User: How can a small helical protein grip a surface where aromatic and aliphatic side chains lie among charged ones? The target is an EAL domain-containing protein from Chromobacteriaceae.

Target sequence: MHYQPQLDCRSGRVIGAEALMRWNSSALGRWVSPADFIPLAERDGFIVELGDWSMAHVMRTLRAWQDAGCLPAGFKMAINLSARQLTPALPARVACLLGETGIAPSLIELEITESYFSPDMAAMADIARQLRRLGLRLAIDDFGTGYSILAHLRHIPANTVKIDRGLTRKVLSVARDHIIMRNLIRMIRDLGMQSVCEGVETAEELAALREMGADAWQGFLSTPAVSAEEFIGFLALAPLKRAG

Starting minibinder, 69 residues: MSRRMRRERDAFYRELAEEAARLEERLRRGTLSSDAVLLFVLKVDFYMEYFDDPNPELTRYQQRFLRAQ

Structure prediction before any mutation:
Amino acid sequence: MHYQPQLDCRSGRVIGAEALMRWNSSALGRWVSPADFIPLAERDGFIVELGDWSMAHVMRTLRAWQDAGCLPAGFKMAINLSARQLTPALPARVACLLGETGIAPSLIELEITESYFSPDMAAMADIARQLRRLGLRLAIDDFGTGYSILAHLRHIPANTVKIDRGLTRKVLSVARDHIIMRNLIRMIRDLGMQSVCEGVETAEELAALREMGADAWQGFLSTPAVSAEEFIGFLALAPLKRAG
Amino acid sequence: MSRRMRRERDAFYRELAEEAARLEERLRRGTLSSDAVLLFVLKVDFYMEYFDDPNPELTRYQQRFLRAQ
């Protein structure tokens, strides 16, 4: 697992991270891109075992970081969920892991990928409510069509909406995308949620998103996803070393 | 390793061996896709690491299918 920091748009402080799968295959002798293996794992159903292992690993890592005193106040860790993991059994499994690790539920933000449209939105909303009753945060990872976005926003009790890099990359250069981004950020705020903009690579992009009122961001402007050890080093140095 | 973990390992390794047999049939027919090979290779790697228990039979299947690519 690698971790990418999420930073507050106004203060520049690290407020969280996203846990991202990274696979170095010895049989292939190379790193395998998540873009290659995640869709295959989802189609096969292997994503359920892989996702459960991932979630457990991240929660144990968070316990170690908490015990070491490394986490700033209000820190949250975003963990991606596949639609195949979003079952009635999931809340009990999460509760079990919380009990085993002893971490505060508010450290965890589960991300529901927008690309998976549930044929039973009522069942999805019920599972989401159960997760929220455990004290977890929920995020909607928003990339797709306006139809899917609206359905998720109306029915899922989310705290956060993540705006995909595809829209971020065009915010300065494509007038239509600039307008879409601005109105998405405003709508997210009006619904009482926070926005996280992905794929921020330049200071100019960040400045535009800040002007639009975006709450948080992640991207190569700060750092790519890094190992657990590298992330703790980043967390200890980047925001605390800046001169006021 | 616990007795329960050994039973789980054996069940998963049996399932992978059954998958390997199906992939061999597809290879013989000329219908084995690179996606099916990639997924099999990664699943074998995952479970061998998860159980910390190499499986030479499954490793040989990985190598066979990779060479066919």

Model: It has to cover greasy surface without stranding polar groups away from water or a partner. All structures and binding effects discussed here are computed, not measured.

User: What does Lys43Leu do in the binder's second helix?

Model: Predicted affinity falls. Lys43 forms a salt bridge with target Asp44 and rests against target Phe46, whereas the leucine variant cannot be placed reliably. Losing a polar partner for Asp44 may be the cause.

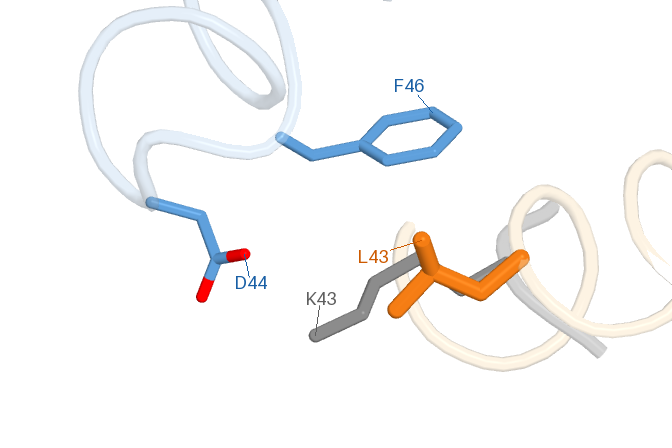
Lys43Leu, with the old side chain gray, the new one orange, and target Asp44 and Phe46 blue. Here and below, any dashes link polar atoms that lie close in one sampled model; only those that persist from model to model count as bonds in the text.

User: And Lys43Tyr?

Model: Predicted binding is about the same, so lysine stays. Tyrosine replaces the salt bridge with a hydrogen bond to target Asp44 and still meets target Phe46, suggesting that a neutral donor can serve here.

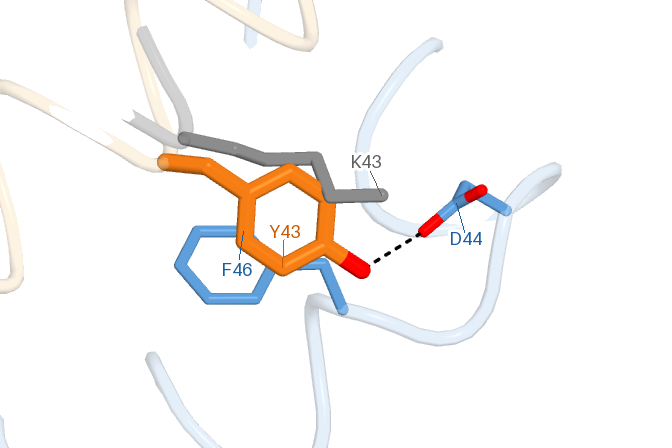
Lys43Tyr beside target Asp44 and Phe46.

User: What about Leu39Phe, a turn earlier?

Model: It is predicted to bind far worse. Leu39 nestles against target Leu40 and Asp44, and with phenylalanine no dependable complex emerges. The ring may be the wrong shape for that space.

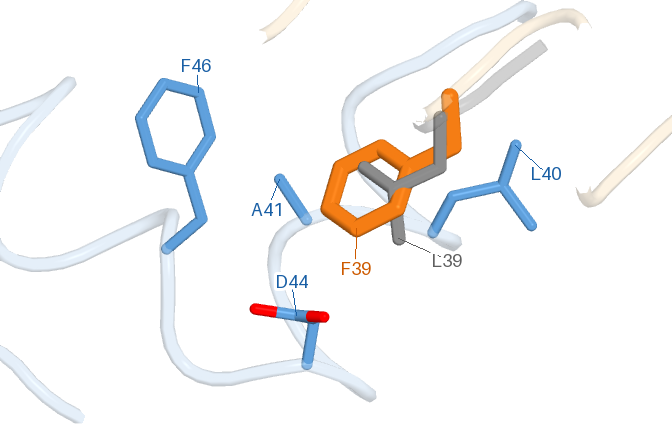
Leu39Phe with target Leu40, Ala41, Asp44 and Phe46.

User: How does Val41Lys fare on the same helix?

Model: This substitution is predicted to diminish binding. Val41 only grazes target Ser25, Ala27 and Leu28, and the lysine variant's placement is uncertain. A long, charged side chain probably suits this partly nonpolar loop poorly.

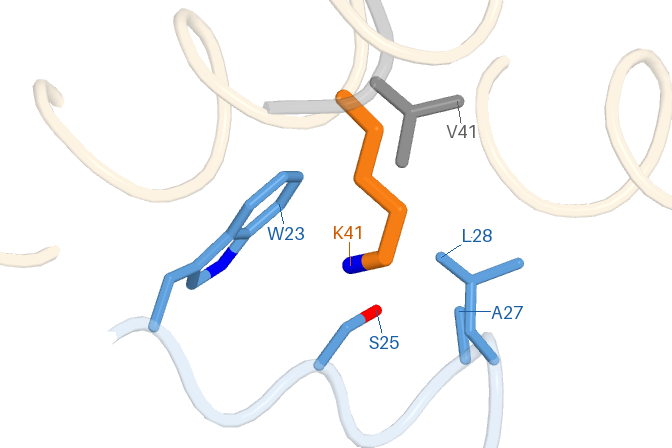
Val41Lys near target Trp23, Ser25, Ala27 and Leu28.

User: What happens with Leu39Tyr?

Model: Predicted affinity falls sharply. Leucine's fit against target Leu40 and Asp44 gives way to an unsettled binding arrangement. Adding a hydroxyl apparently does nothing to make a ring acceptable.

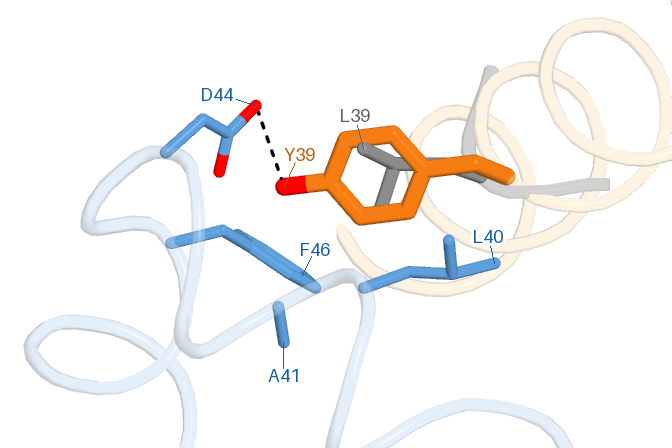
Leu39Tyr with target Leu40, Ala41, Asp44 and Phe46.

User: And Leu42Tyr, in the middle of that helix?

Model: Predicted affinity holds level, and leucine is retained. Leu42 lies against target Trp23, Val32 and Phe37. Tyrosine keeps those neighbors and also reaches target Leu28, Asp36 and Leu40, so there seems to be room for a ring, though wider contact brings no evident benefit.

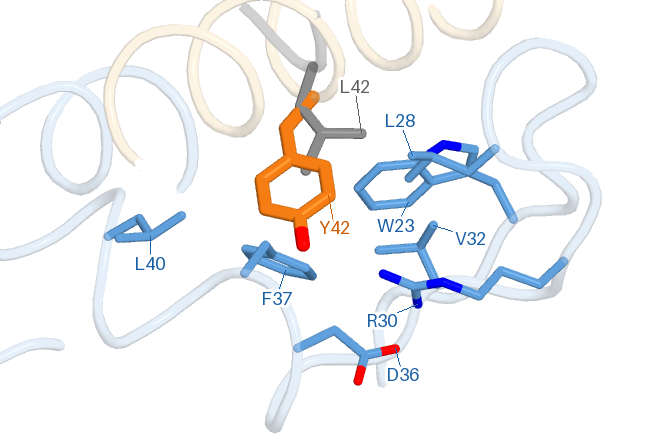
Leu42Tyr among target Trp23, Leu28, Val32, Asp36, Phe37 and Leu40.

User: What does Leu39Gln do?

Model: It brings a large predicted loss, with no trustworthy bound structure. Glutamine is longer and more polar than leucine, and presumably cannot reproduce its compact fit against target Leu40 and Asp44.

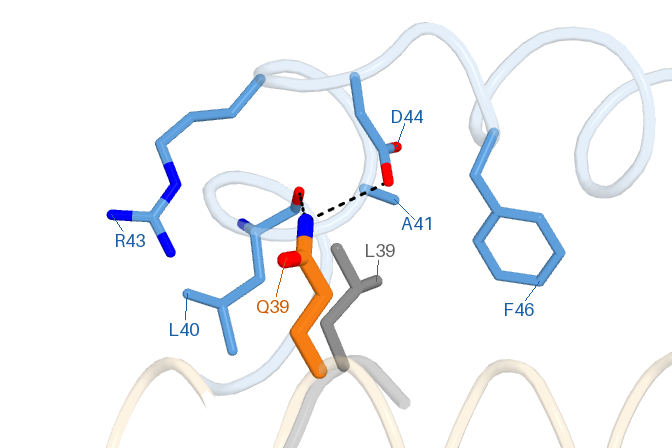
Leu39Gln near target Leu40, Arg43, Asp44 and Phe46.

User: And Leu39Ala?

Model: This variant is predicted to bind worse. Alanine merely brushes target Leu40 and no longer reaches Asp44, although binder Asp35 gains a salt bridge to target Arg43. Underfilling the space seems less costly than putting a ring there.

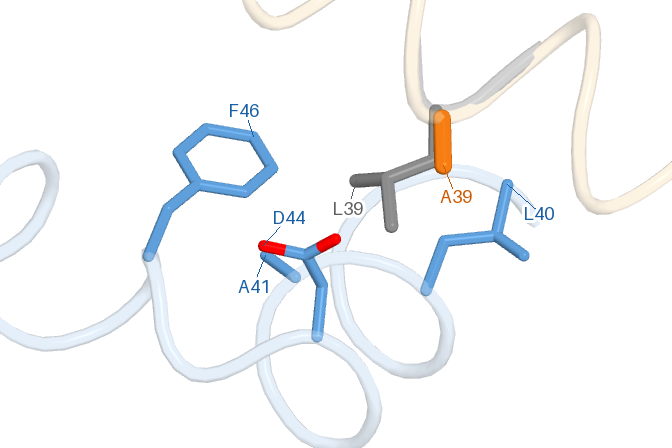
Leu39Ala with target Leu40, Ala41, Asp44 and Phe46.

User: How about Leu39Asp?

Model: Predicted affinity falls. Leucine's packing disappears, and the new carboxylate sits near target Asp44, where repulsion is likely. The loss is milder than with glutamine, so size may matter as well as polarity.

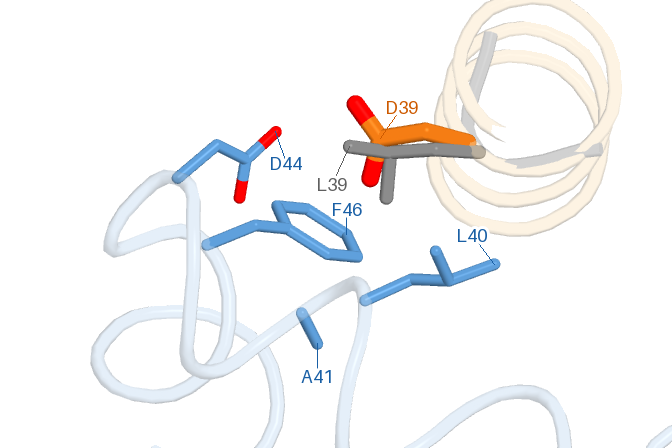
Leu39Asp beside target Leu40, Ala41, Asp44 and Phe46.

User: What follows from Asp45Ile, further along the helix?

Model: There is a predicted loss. Asp45 hydrogen-bonds to target Ser25, while the isoleucine variant finds no convincing position on the target. Its side chain cannot make that bond, which may explain the result.

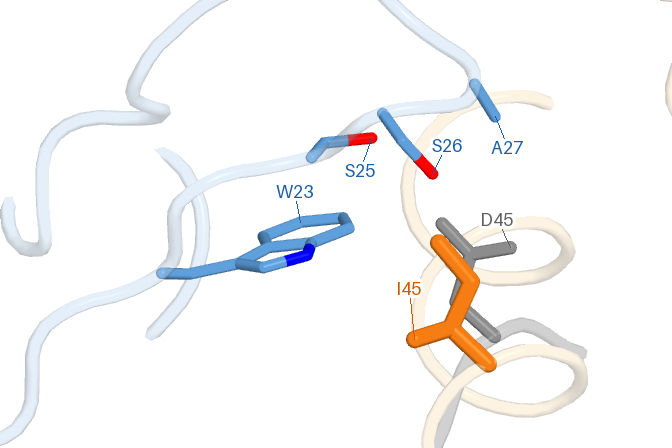
Asp45Ile near target Trp23, Ser25, Ser26 and Ala27.

User: What about Leu38His?

Model: Predicted binding is essentially unchanged. Leu38, on the second helix, presses against target Val32 and Leu40, whereas histidine only skims target Trp23, Leu28 and Leu40. Nearby shifts may compensate, including binder Val41 meeting target Trp23. The starting design remains the parent sequence.

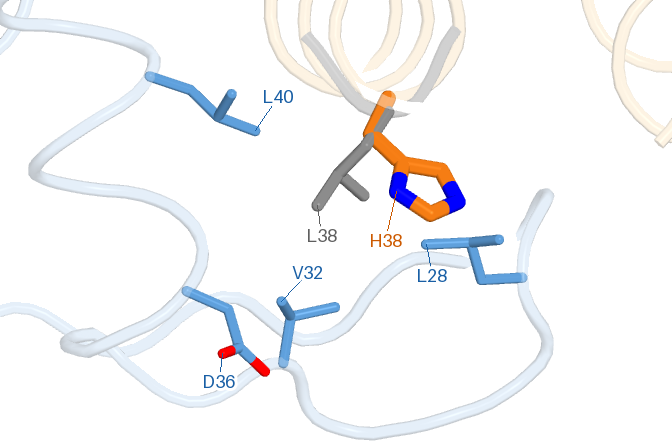
Leu38His with target Leu28, Val32, Asp36 and Leu40.

User: And Phe12Met, in the first helix?

Model: Predicted affinity rises, and this variant becomes the parent sequence. Phe12 has only glancing contact with target Glu49, and methionine has no consistent target partner here, so the contacts do not explain the gain.

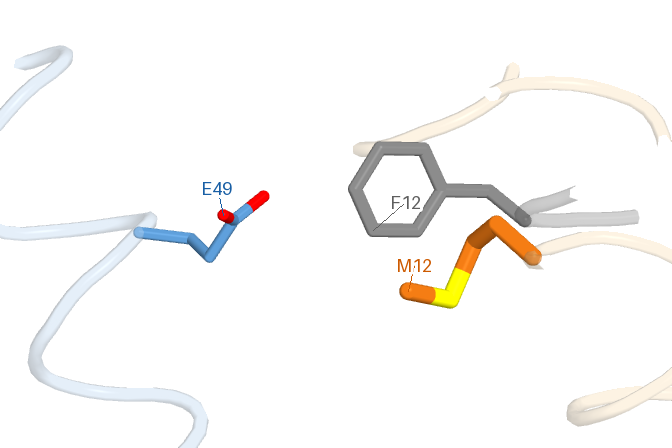
Phe12Met with target Glu49.

User: What does Asp35Ile do, early in the second helix?

Model: It is predicted to bind worse than the new parent sequence. Asp35 leans on target Leu40, while isoleucine lies against target Arg43. Aspartate pairs with that arginine in several variants, so giving up the charge may be the cost.

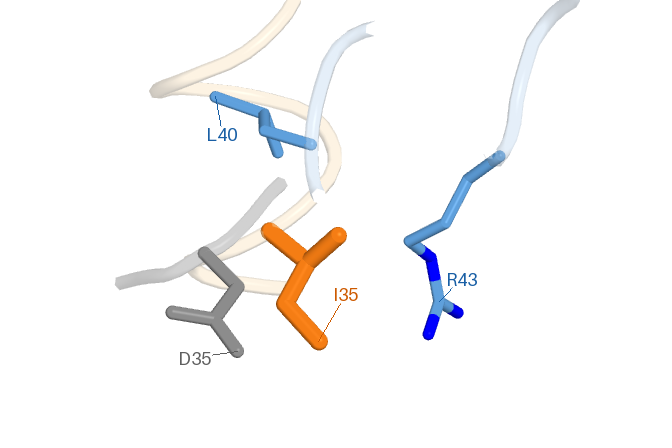
Asp35Ile beside target Leu40 and Arg43.

User: And Tyr50Arg, at that helix's other end?

Model: Predicted affinity stays about where it is. Tyr50 has no persistent target contact in this parent sequence, and arginine adds a salt bridge to target Glu49. Competition from water may leave that pair worth little, and tyrosine stays.

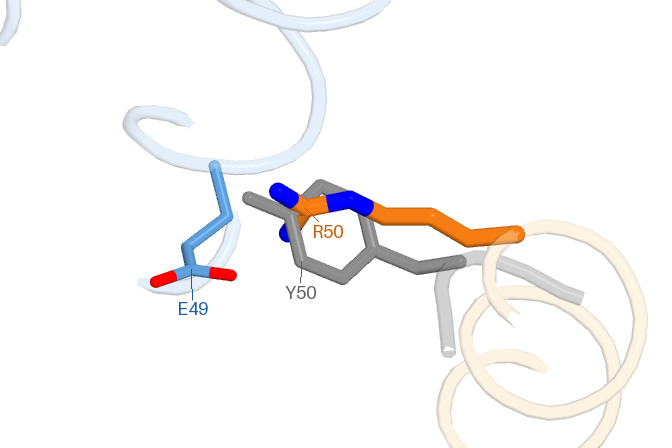
Tyr50Arg with target Glu49.

User: How does Leu66Ile fare in the third helix?

Model: It is predicted to boost binding, and joins Met12 in the parent sequence. Both isomers touch target Ala27 and Leu28. Elsewhere, binder Leu38 and Val41 gain contact with target Trp23, and binder Asp35 pairs with target Arg43, while binder Leu42 leaves target Val32 and binder Phe46 leaves Trp23. The different branching may subtly reseat the binder, though similar shifts accompany Lys43Tyr without a predicted gain.

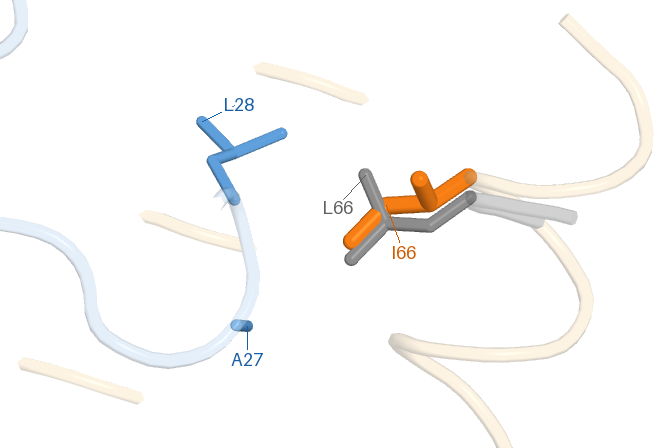
Leu66Ile beside target Ala27 and Leu28.

User: What about Phe46Lys, in the binder's second helix?

Model: Predicted affinity rises greatly, and the substitution is carried forward. The binder's phenylalanine contacts target Phe46, Leu50 and Trp53. Lysine lies along target Trp23, Leu50 and Trp53 and hydrogen-bonds to the backbone of target Arg22. Its carbon chain probably preserves nonpolar packing while its amino group supplies a bond that phenylalanine cannot.

The first helix also engages, with binder Arg4 forming a salt bridge to target Glu100. Against that, Arg4 nears target Arg93 and binder Glu8 nears target Asp52, both like-charge pairs, and binder Leu38 and Tyr47 lose some packing.

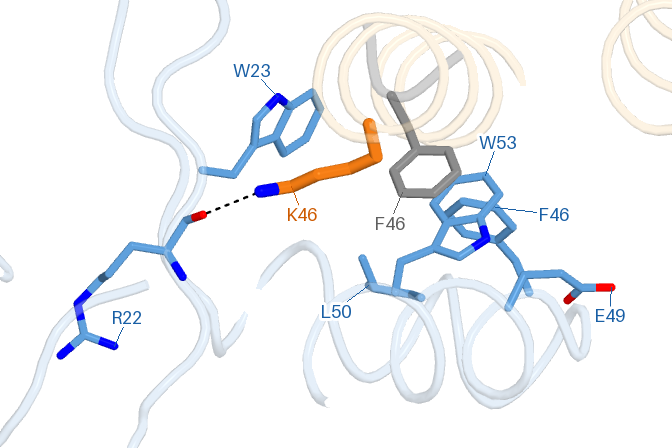
Binder Phe46Lys among target Arg22, Trp23, Phe46, Glu49, Leu50 and Trp53.

User: And Asp45Leu, next door?

Model: The predicted loss is large, so aspartate stays. In this parent sequence, Asp45 rests against target Trp23 and hydrogen-bonds to both it and target Ser25. Leucine keeps only the packing, and binder Leu39 loses touch with target Leu40. Together with Asp45Ile, this suggests that the position needs a hydrogen-bond acceptor.

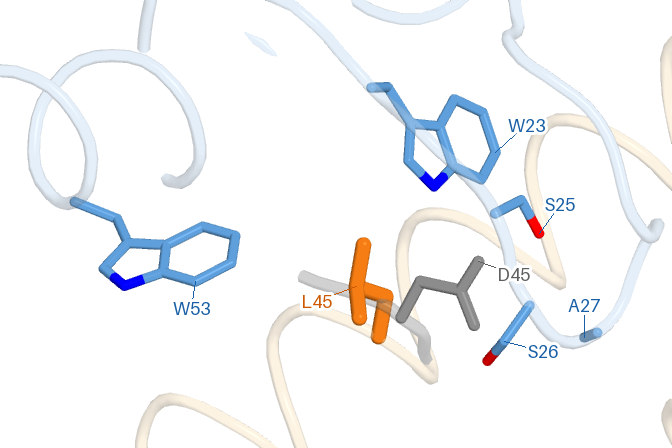
Asp45Leu near target Trp23, Ser25, Ser26, Ala27 and Trp53.

User: Which design ranks best overall?

Model: Phe12Met + Phe46Lys + Leu66Ile, which is predicted to bind far better than the start and has a confidently modelled interface.

Final sequence: MSRRMRRERDAMYRELAEEAARLEERLRRGTLSSDAVLLFVLKVDKYMEYFDDPNPELTRYQQRFIRAQ

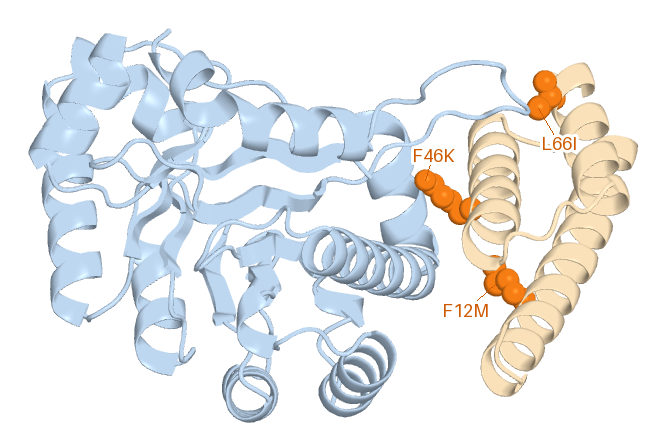
The final complex, with the target pale blue, the binder pale orange, and the side chains from Phe12Met + Phe46Lys + Leu66Ile as orange spheres.

User: What does this target want from a binder?

Model: The predictions favor a second helix that combines fitted nonpolar side chains with well-placed polar ones. On the binder, that means leucine at 39 against target Leu40 and Asp44, a donor such as lysine or tyrosine at 43 for target Asp44, and aspartate at 45 for target Trp23 and Ser25. At 46 they favor lysine, running past the target's tryptophans to the backbone of its Arg22.

Around this core, binder Leu38, Val41 and Leu42 cover target Trp23, with histidine tolerated at 38 and tyrosine at 42. Binder Ile66 meets the target loop at Ala27 and Leu28, and binder Met12 reaches target Phe46 and Trp53 in the final complex.

The predictions argue against aromatic, polar or very small replacements at binder position 39, lysine at 41, and aliphatic side chains in place of the charged ones at 35, 43 and 45. Extra contacts alone, as with tyrosine at 42 or arginine at 50, are not enough to raise predicted affinity.